The starting design is a 77-residue minibinder that lays a strand along its target, a putative modified peptide from Xanthomonas campestris pv. translucens. All complexes here are computer models, and the binding outcomes are predictions drawn from them, not measurements.

Target: MNTARHDPLPADIADRLLELLSTDDAFRASFQENPVAALASLGYKPADQALAADPKPPKQGAPFYCMTSQQLASKEEIAKARKELVSHLTVDGNHHVIFAFEAGKVASTVSLK

Starting design: GPPSEDLAFLITFKNGKYKLSYIEEGKKEIYLYSLSDAKKAYDVIKEIAKKYPNDGPLAKDYTLYVLKEIIEEFKAQ

Here is the predicted structure of the unmutated complex.
């Protein structure tokens, strides 16, 4: 099976992630640079494991690649979609989310089931 | 059209079954029960990528990559 898959985020990790992405410029910069390292900084153990295996930002085929962005969605776009994003990140079976954090694409992506 | 379309893609795996969900002039779904289904889905996304070259090139490339992996999975059965 595709190795880019990851389990749903725990609700507390998803909530913390979205709070920081909607408010904290330093965290947002870290997340866009390397989303795995940013998730690890929140205490998410699978991200710690992925970072230990490869400290570079994920590329196609790597865990968490779907969390990368060419342009990270704005604080406003993330805040507006926060409820849908929480649901999307925590639902079992959504293991190939295609760039939910890309600017201009958040609402459309999380509207898919 | 040449203006960007609001394209979005999602592939899910639930109860042992793959589903491609996407937005291209409305919400659409393709269930992937067989090699033939997966190949059809790949061709659909490839044609969408040609039709909307300015919309999310990474998303289209990654969707095609995941569909190719699913095709290989079916071939191995």
């Amino acid at each position: 099976m595709n190795t880019a898959r990851h389990d749903p985020l725990p609700a507390d990790i998803a909530d913390r992630l979205l709070e920081l992405l909607s408010t904290d410029d330093a965290f947002r910069a870290s997340f866009q640079e390397n989303p795995v390292a940013a998730l690890a900084s929140l205490g998410y153990k699978p991200a710690d494991q992925a970072l230990a295996a490869d400290p570079k930002p994920p590329k196609q085929g790597a865990p968490f690649y779907c969390m990368t962005s060419q342009q990270l969605a704005s604080k406003e776009e993330i805040a507006k979609a926060r409820k849908e994003l929480v649901s999307h990140l925590t639902v079992d079976g959504n293991h190939h989310v295609i760039f939910a954090f890309e600017a201009g694409k958040v609402a459309s992506t999380v509207s898919l089931k | 059209g040449p203006p960007s379309e609001d394209l979005a893609f999602l592939i899910t795996f639930k109860n042992g079954k793959y589903k491609l969900s996407y937005i291209e002039e409305g919400k659409k779904e393709i269930y992937l029960y067989s090699l033939s289904d997966a190949k059809k889905a790949y061709d659909v996304i490839k044609e969408i990528a040609k039709k909307y070259p300015n919309d999310g090139p990474l998303a289209k490339d990654y969707t095609l990559y995941v569909l190719k992996e699913i095709i290989e999975e079916f071939k191995a059965q």

The binder's first strand runs beside the target's His95–Ile98 loop, with Ile11 making a backbone hydrogen bond to target His96. Its second strand meets target Ser108, Leu112 and Lys113. Its second helix rests on target Gln60 and Phe99, and a loop forms a salt bridge from binder Asp55 to target Lys105. Each variant changes binder residues in the template, the best design so far.

## Positions 11 and 58

Binder Ile11 both rests on and pairs backbones with target His96, while helical Leu58 lies against target Gln70 and Phe99. Tighter or looser binding after p.Ile11Asn/p.Leu58Glu? Far looser, by prediction. The model finds no convincing placement. Both changes make hydrophobic contacts polar, and either could be responsible.

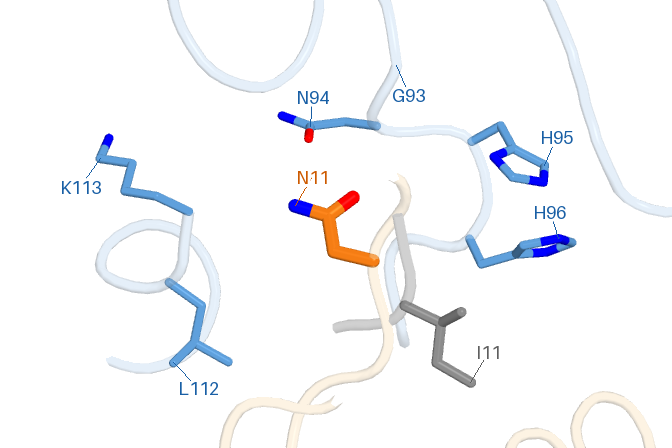
The p.Ile11Asn variant laid onto the template's pose near target His95 and His96, with the old side chain gray, the new one orange and target residues blue. Each close-up shows one of several predicted models, with close polar atoms joined by dashes; the text counts only contacts that most of the models share.

## Positions 56 and 60

Neither Gly56, in a binder loop, nor Lys60, in the second helix, touches the target consistently. Does p.Gly56Gln/p.Lys60Ile confer improved recognition of the target? Yes, predicted recognition improves, and this becomes the template. Gln56 lies against target Lys105, while Ile60 makes no lasting contact. Giving position 56 a side chain plausibly helps, though the changes are not tested separately.

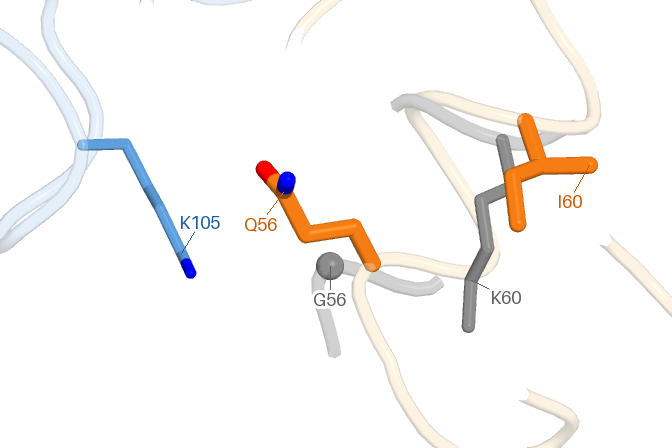
Changes p.Gly56Gln/p.Lys60Ile, with target Lys105.

## Positions 19 and 22

On the binder's second strand, Lys19 hydrogen-bonds to the backbone of target Lys113, and Tyr22 grazes target Leu112. Any binding benefit from p.Lys19Met/p.Tyr22Phe? None. It's a large predicted liability, with no reliable docking. Methionine cannot donate lysine's side-chain hydrogen bond, and phenylalanine lacks tyrosine's hydroxyl; either loss may matter.

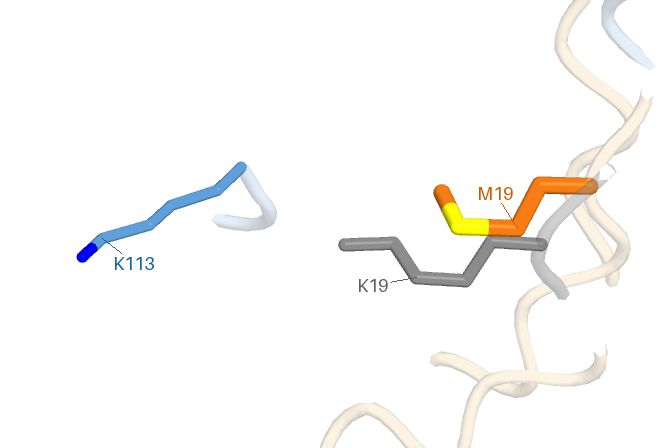
Change p.Lys19Met beside target Lys113.

## Positions 6 and 9

Binder Asp6 forms a salt bridge from its loop to target Lys105. First-strand Phe9 leans on target Ile98 and bonds to its backbone. Tighter or looser binding after p.Asp6Gly/p.Phe9Leu? Looser, the model predicts. Gly6 only brushes target Lys105, and Leu9 only skims target Ile98 and Leu112. The smaller leucine may support the strand less well than a ring.

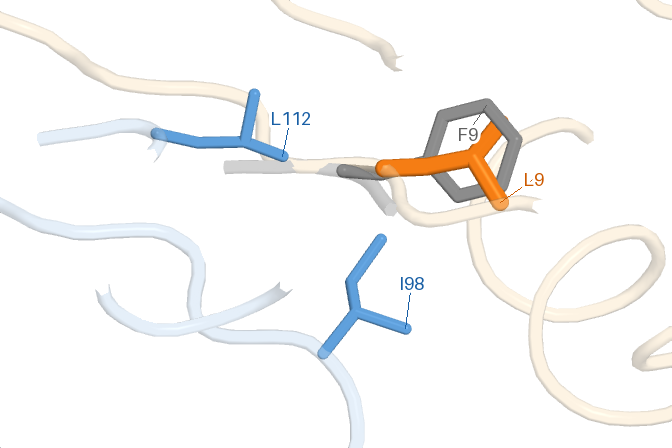
Change p.Phe9Leu near target Ile98 and Leu112.

## Positions 11 and 56

Binder Ile11 pairs with the backbone of target His96, and Gln56 touches target Lys105. Does p.Ile11Thr/p.Gln56Glu improve recognition? No, computed recognition worsens sharply, and the binder's placement becomes uncertain. Glutamate should suit a neighboring lysine, so suspicion falls on threonine, which branches like isoleucine but carries a polar hydroxyl.

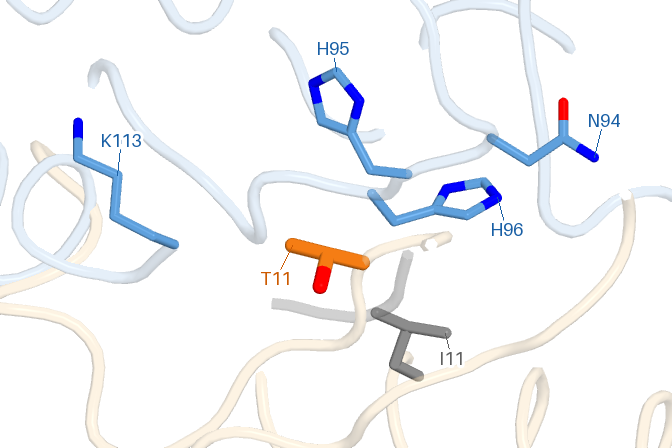
The p.Ile11Thr variant laid onto the template's pose, with target His95 and His96.

## Positions 9 and 18

Binder Phe9 holds target Ile98 through packing and a backbone bond, while second-strand Tyr18 hydrogen-bonds to target Asn2. Any binding benefit from p.Phe9Ile/p.Tyr18Leu? None; binding is expected to weaken. Ile9 makes only glancing contacts, including with target Ile98 and Leu112, and Leu18 has no steady partner. Both positions may prefer an aromatic ring.

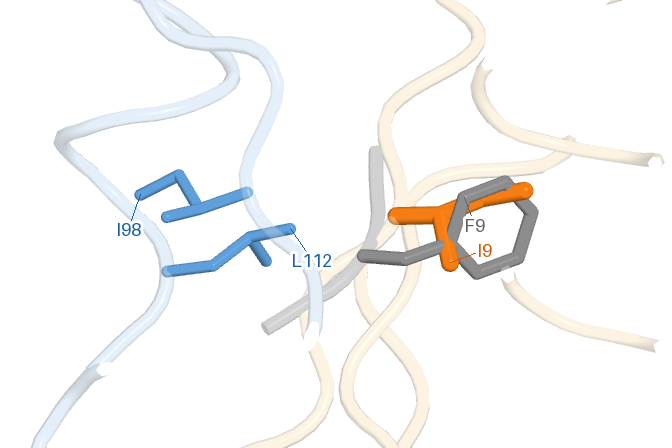
Change p.Phe9Ile near target Ile98 and Leu112.

## Positions 5 and 59

Binder Glu5, in a loop, just reaches target Lys105, and helical Ala59 sits against target Phe99. Tighter or looser binding after p.Glu5Lys/p.Ala59Ile? Much looser in the model. Lys5 loses touch with the target. Ile59 still meets target Phe99, but binder Tyr62 trades target Ile98 for Val97. Extra bulk may displace the helix, and the added positive charge may also be unwelcome near Lys105.

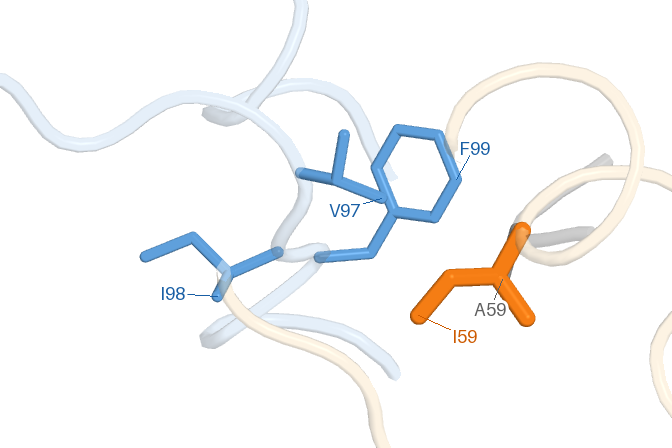
Change p.Ala59Ile with target Val97, Ile98 and Phe99.

## Positions 23 and 65

Binder Ile23, on the second strand, covers target Ser108 and Leu112. The binder's helical Tyr65 rests on target Gln60 and Gly61. Does p.Ile23Lys/p.Tyr65Phe improve recognition? No, predicted recognition worsens. Phe65 keeps the same partners, but Lys23 hardly reaches its own, and binder Lys19 loses its bond to target Lys113. A charged side chain is probably a poor cover for leucine.

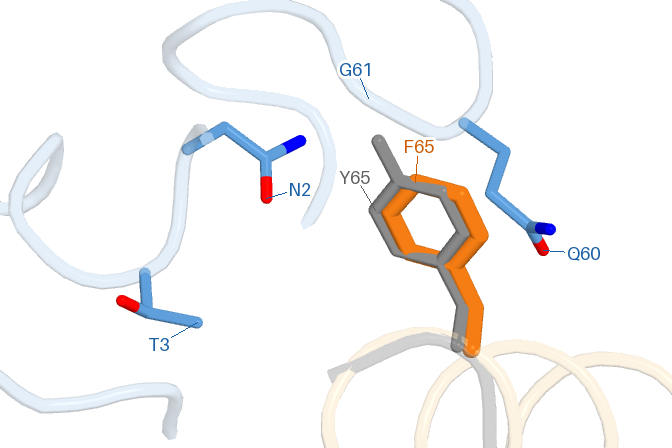
Change p.Tyr65Phe beside target Gln60 and Gly61.

## Positions 14 and 18

Binder Lys14, on the first strand, skims target Val91, Asp92 and Gly93, and Tyr18 bonds to target Asn2. Any binding benefit from p.Lys14Ile/p.Tyr18Glu? None. It's a predicted liability. Ile14 makes no lasting contact, while Glu18 gains a salt bridge to target Arg5. That bridge may not compensate for the missing ring or lysine.

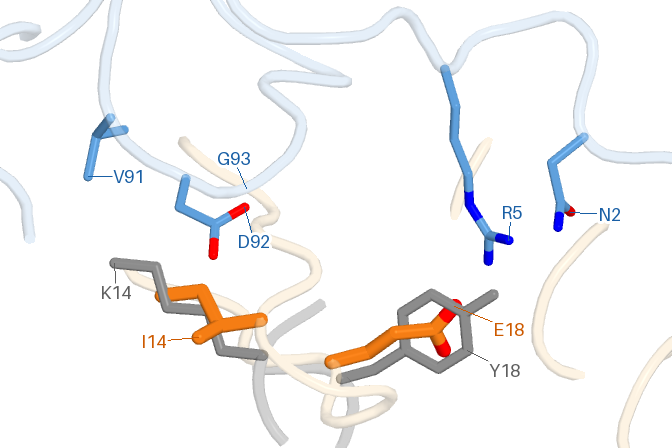
Changes p.Lys14Ile/p.Tyr18Glu, with target Asn2, Arg5, Val91, Asp92 and Gly93.

## Positions 11 and 22

Binder Ile11 bonds to target His96 through its backbone, and Tyr22 lightly touches target Leu112. Tighter or looser binding after p.Ile11Ser/p.Tyr22Ile? Far looser, as computed. No trustworthy arrangement emerges. A polar residue at 11 again looks costly, but an earlier variant lacking Tyr22 also fares badly, so the cause stays open.

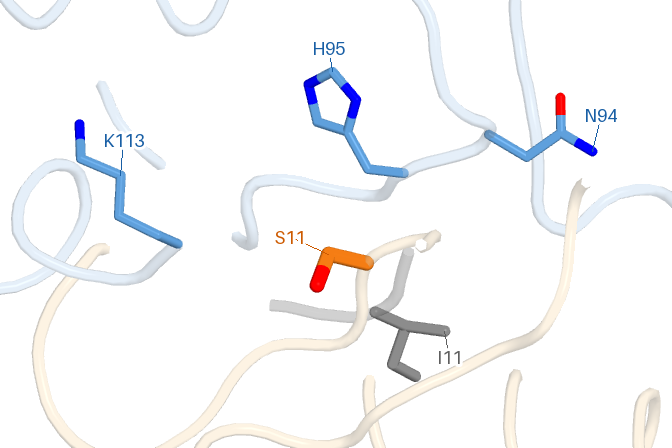
The p.Ile11Ser variant laid onto the template's pose, with target Asn94, His95 and Lys113.

## Positions 6 and 11

Binder Asp6 pairs its charge with target Lys105, and Ile11 pairs its backbone with target His96. Does p.Asp6Lys/p.Ile11Val improve recognition? No; predicted recognition is essentially unaffected, and the template stays. Lys6 has no steady contact, while Val11 bonds to the backbones of target His95 and His96. The salt bridge appears dispensable. Valine's contrast with the similarly shaped threonine suggests that position 11 needs a nonpolar side chain.

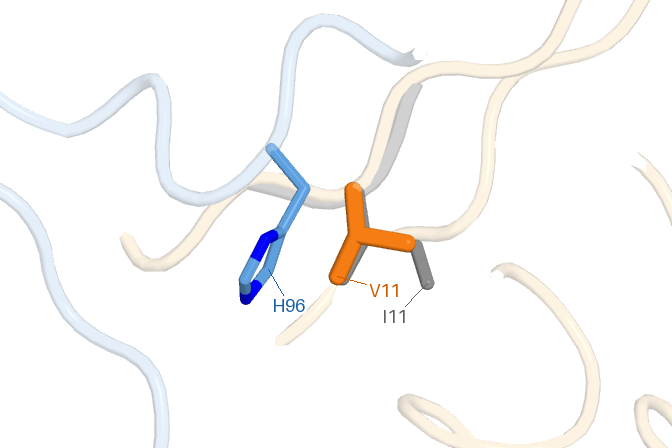
Change p.Ile11Val beside target His96.

## Positions 65 and 66

In the binder's second helix, Tyr65 lies on target Gln60 and Gly61, and Val66 on target His96. Any binding benefit from p.Tyr65Leu/p.Val66Asn? None; modeled binding weakens. Leu65 retains only target Gln60, and Asn66 shifts to target Thr3 and Val97. Losing a broad ring or placing an amide against valine could each explain the decline.

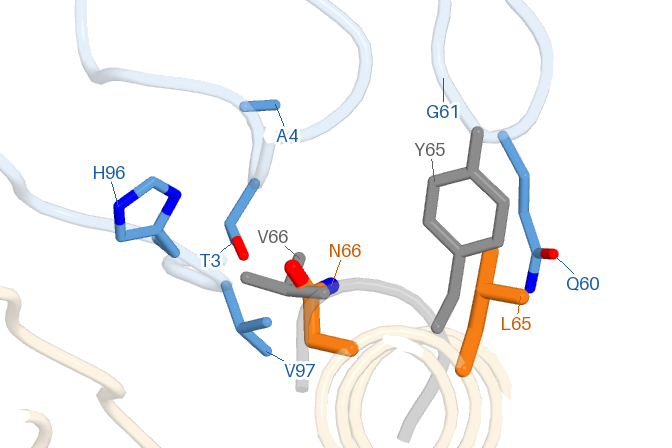
Changes p.Tyr65Leu/p.Val66Asn, with target Thr3, Gln60, Gly61, His96 and Val97.

## Positions 8 and 23

Binder Ala8, on the first strand, and Ile23 both meet target Ser108, and Ile23 also touches target Leu112. Tighter or looser binding after p.Ala8Glu/p.Ile23Thr? Much looser, by prediction. The model cannot place the binder with confidence. Glutamate may crowd the target's helix, while threonine offers less hydrophobic surface.

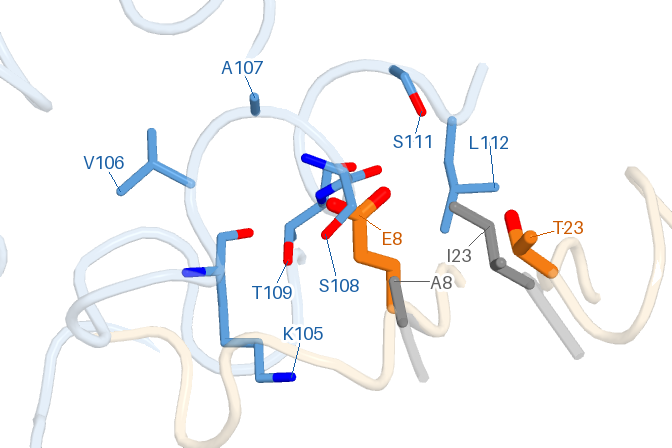
The p.Ala8Glu/p.Ile23Thr variant laid onto the template's pose, with target Ser108, Thr109 and Leu112.

## Positions 10 and 13

On the binder's first strand, Leu10 nestles among target His95, Val97, Leu112 and Lys113. Binder Phe13 touches target Asn94 and bonds to its backbone. Does p.Leu10Trp/p.Phe13Asp improve recognition? No, computed recognition worsens. Trp10 adds a hydrogen bond to target His95, and Asp13 keeps only the backbone bond. Binder Lys19, Ser21 and Lys27 lose contacts with the target's tail, perhaps because tryptophan pushes it away.

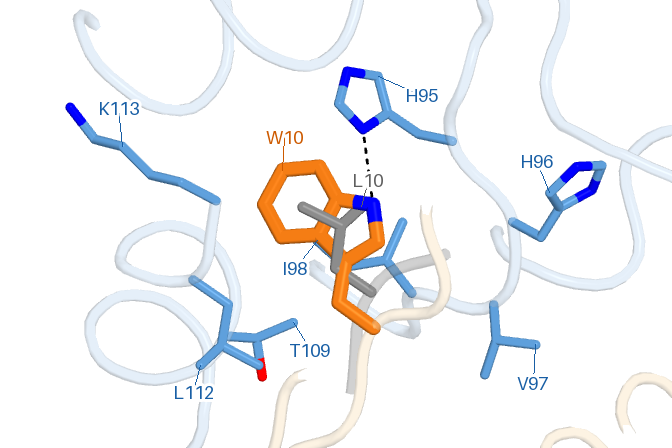
Change p.Leu10Trp among target His95, Val97, Ile98, Leu112 and Lys113.

## Positions 58 and 62

Binder Leu58 rests on target Gln70, and Tyr62, on the same helix, spans target Gln60, Tyr65, Cys66, Ile98 and Phe99. Any binding benefit from p.Leu58Asn/p.Tyr62His? Yes, a predicted benefit, and this becomes the template. Asn58 hydrogen-bonds to target Gln70. His62 bonds to target Gln60 while still touching target Tyr65, Ile98 and Phe99, and binder Asp61 also gains a bond to Gln60. These glutamines seem to suit uncharged hydrogen-bonding partners, though neither change can be credited alone.

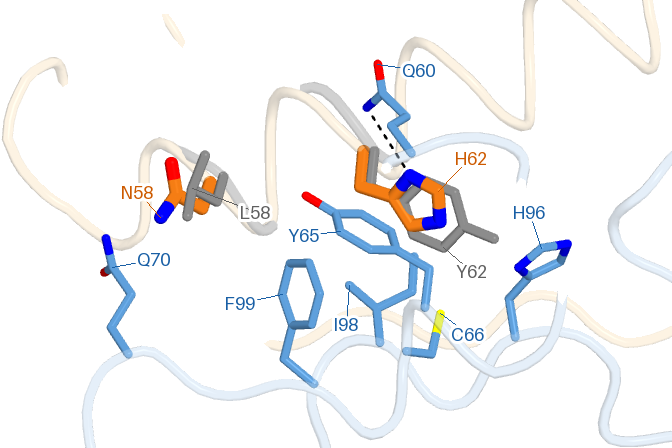
Changes p.Leu58Asn/p.Tyr62His, with target Gln60, Tyr65, Gln70, Ile98 and Phe99.

## Positions 3 and 66

Binder Pro3, in a loop, has no regular partner, and Val66 touches target His96. Tighter or looser binding after p.Pro3Ser/p.Val66Ile? Neither, really, in the model, so the template stays. Ser3 remains unengaged. Ile66 reaches target Ile98 as well as His96, but binder Phe13 and Lys14 let go of target Gly93, possibly offsetting the gain.

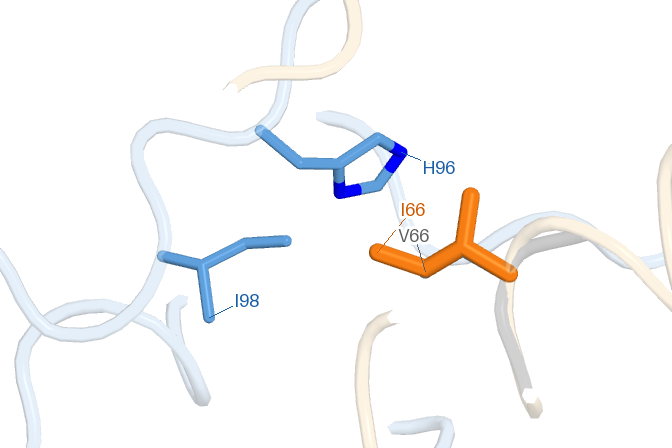
Change p.Val66Ile with target His96 and Ile98.

## Positions 11 and 70

Binder Ile11 now makes backbone bonds with target His95 and His96, while helical Ile70 has no steady target contact. Does p.Ile11Gln/p.Ile70Leu improve recognition? No, predicted recognition falls steeply, leaving no dependable complex. Since the change at 70 is conservative, the polar glutamine is the likelier cause.

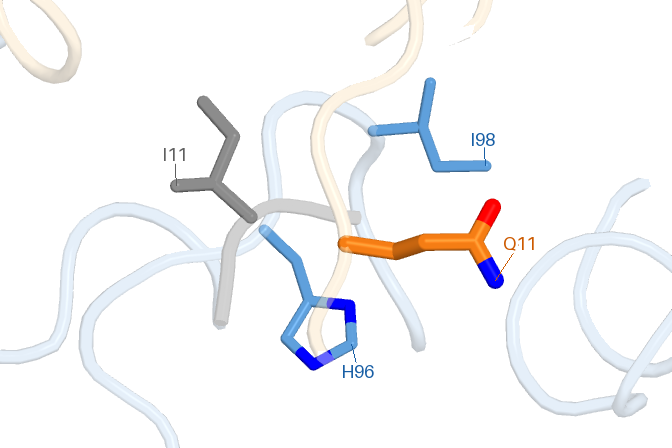
Change p.Ile11Gln near target His96 and Ile98.

## Positions 9 and 63

Binder Phe9 and helical Thr63 both lean on target Ile98, with Phe9 also bonding to its backbone. Any binding benefit from p.Phe9Tyr/p.Thr63Tyr? Yes, a predicted benefit, and the template takes both changes. Tyr63 lies against target Val97 and Phe99 and hydrogen-bonds to the latter's backbone. Tyr9 only grazes the target, and binder Ile11 gains a backbone bond to target Val97 while losing that to His96. The ring and hydroxyl at 63 probably drive the gain, although the change is not isolated.

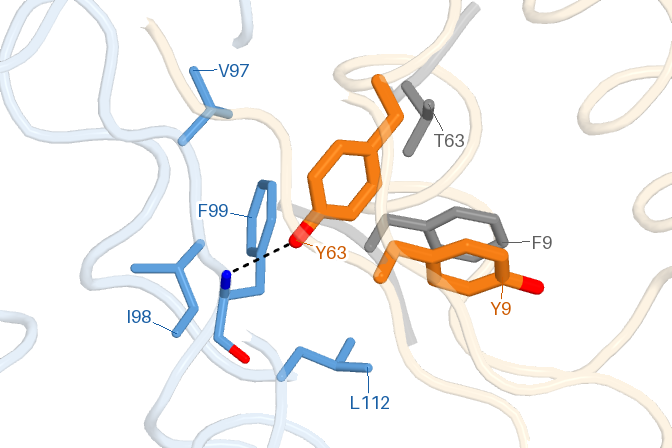
Changes p.Phe9Tyr/p.Thr63Tyr, with target Val97, Ile98, Phe99 and Leu112.

## Positions 18 and 59

Binder Tyr18 now has no steady target partner, and Ala59 still abuts target Phe99. Tighter or looser binding after p.Tyr18Asn/p.Ala59Leu? Far looser, the model predicts. Asn18 is likewise unengaged and Leu59 still touches target Phe99, so the contacts do not explain the drop. As with isoleucine, bulk at 59 may be the trouble, or Tyr18 may support the binder's own fold.

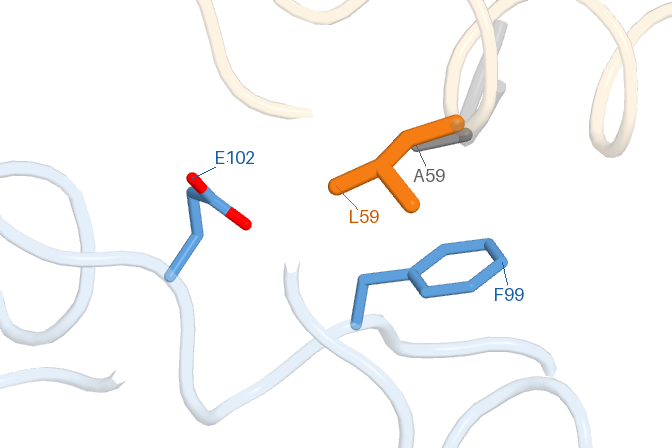
Change p.Ala59Leu near target Phe99 and Glu102.

## What the target favors

The best design carries p.Phe9Tyr/p.Gly56Gln/p.Leu58Asn/p.Lys60Ile/p.Tyr62His/p.Thr63Tyr. It has a confidently modeled interface and is predicted to bind far better than the start.

Final design: GPPSEDLAYLITFKNGKYKLSYIEEGKKEIYLYSLSDAKKAYDVIKEIAKKYPNDQPNAIDHYLYVLKEIIEEFKAQ

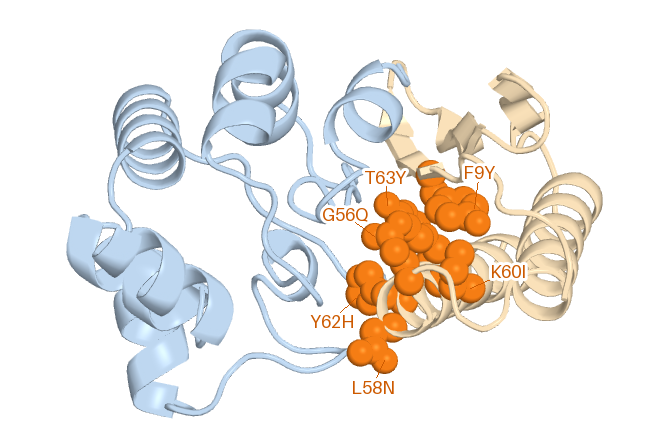
The whole final complex, with the target pale blue, the binder pale orange and side chains that differ from the start as orange spheres.

Because the changes come in pairs, preferences at single positions are inferences. The predictions favor a binder strand paired with the target's His95–Ile98 loop, with an aromatic ring at binder position 9, leucine at 10 and isoleucine or valine at 11. Against the target's tail, they favor a small Ala8, a hydrophobic Ile23 and a Lys19 that bonds to the backbone of target Lys113.

Around target Val97 and Phe99, they favor alanine at binder position 59, tyrosine at 63 and a nonpolar residue at 66. Polar partners suit the surroundings: binder Gln56 beside target Lys105, Asn58 near target Gln70 and His62 by target Gln60.

The predictions argue most consistently against polar side chains at binder position 11. They also disfavor bulk at 59, aliphatic residues at 9, polar ones at 23, and replacing the binder's tyrosines at 18, 22 or 65.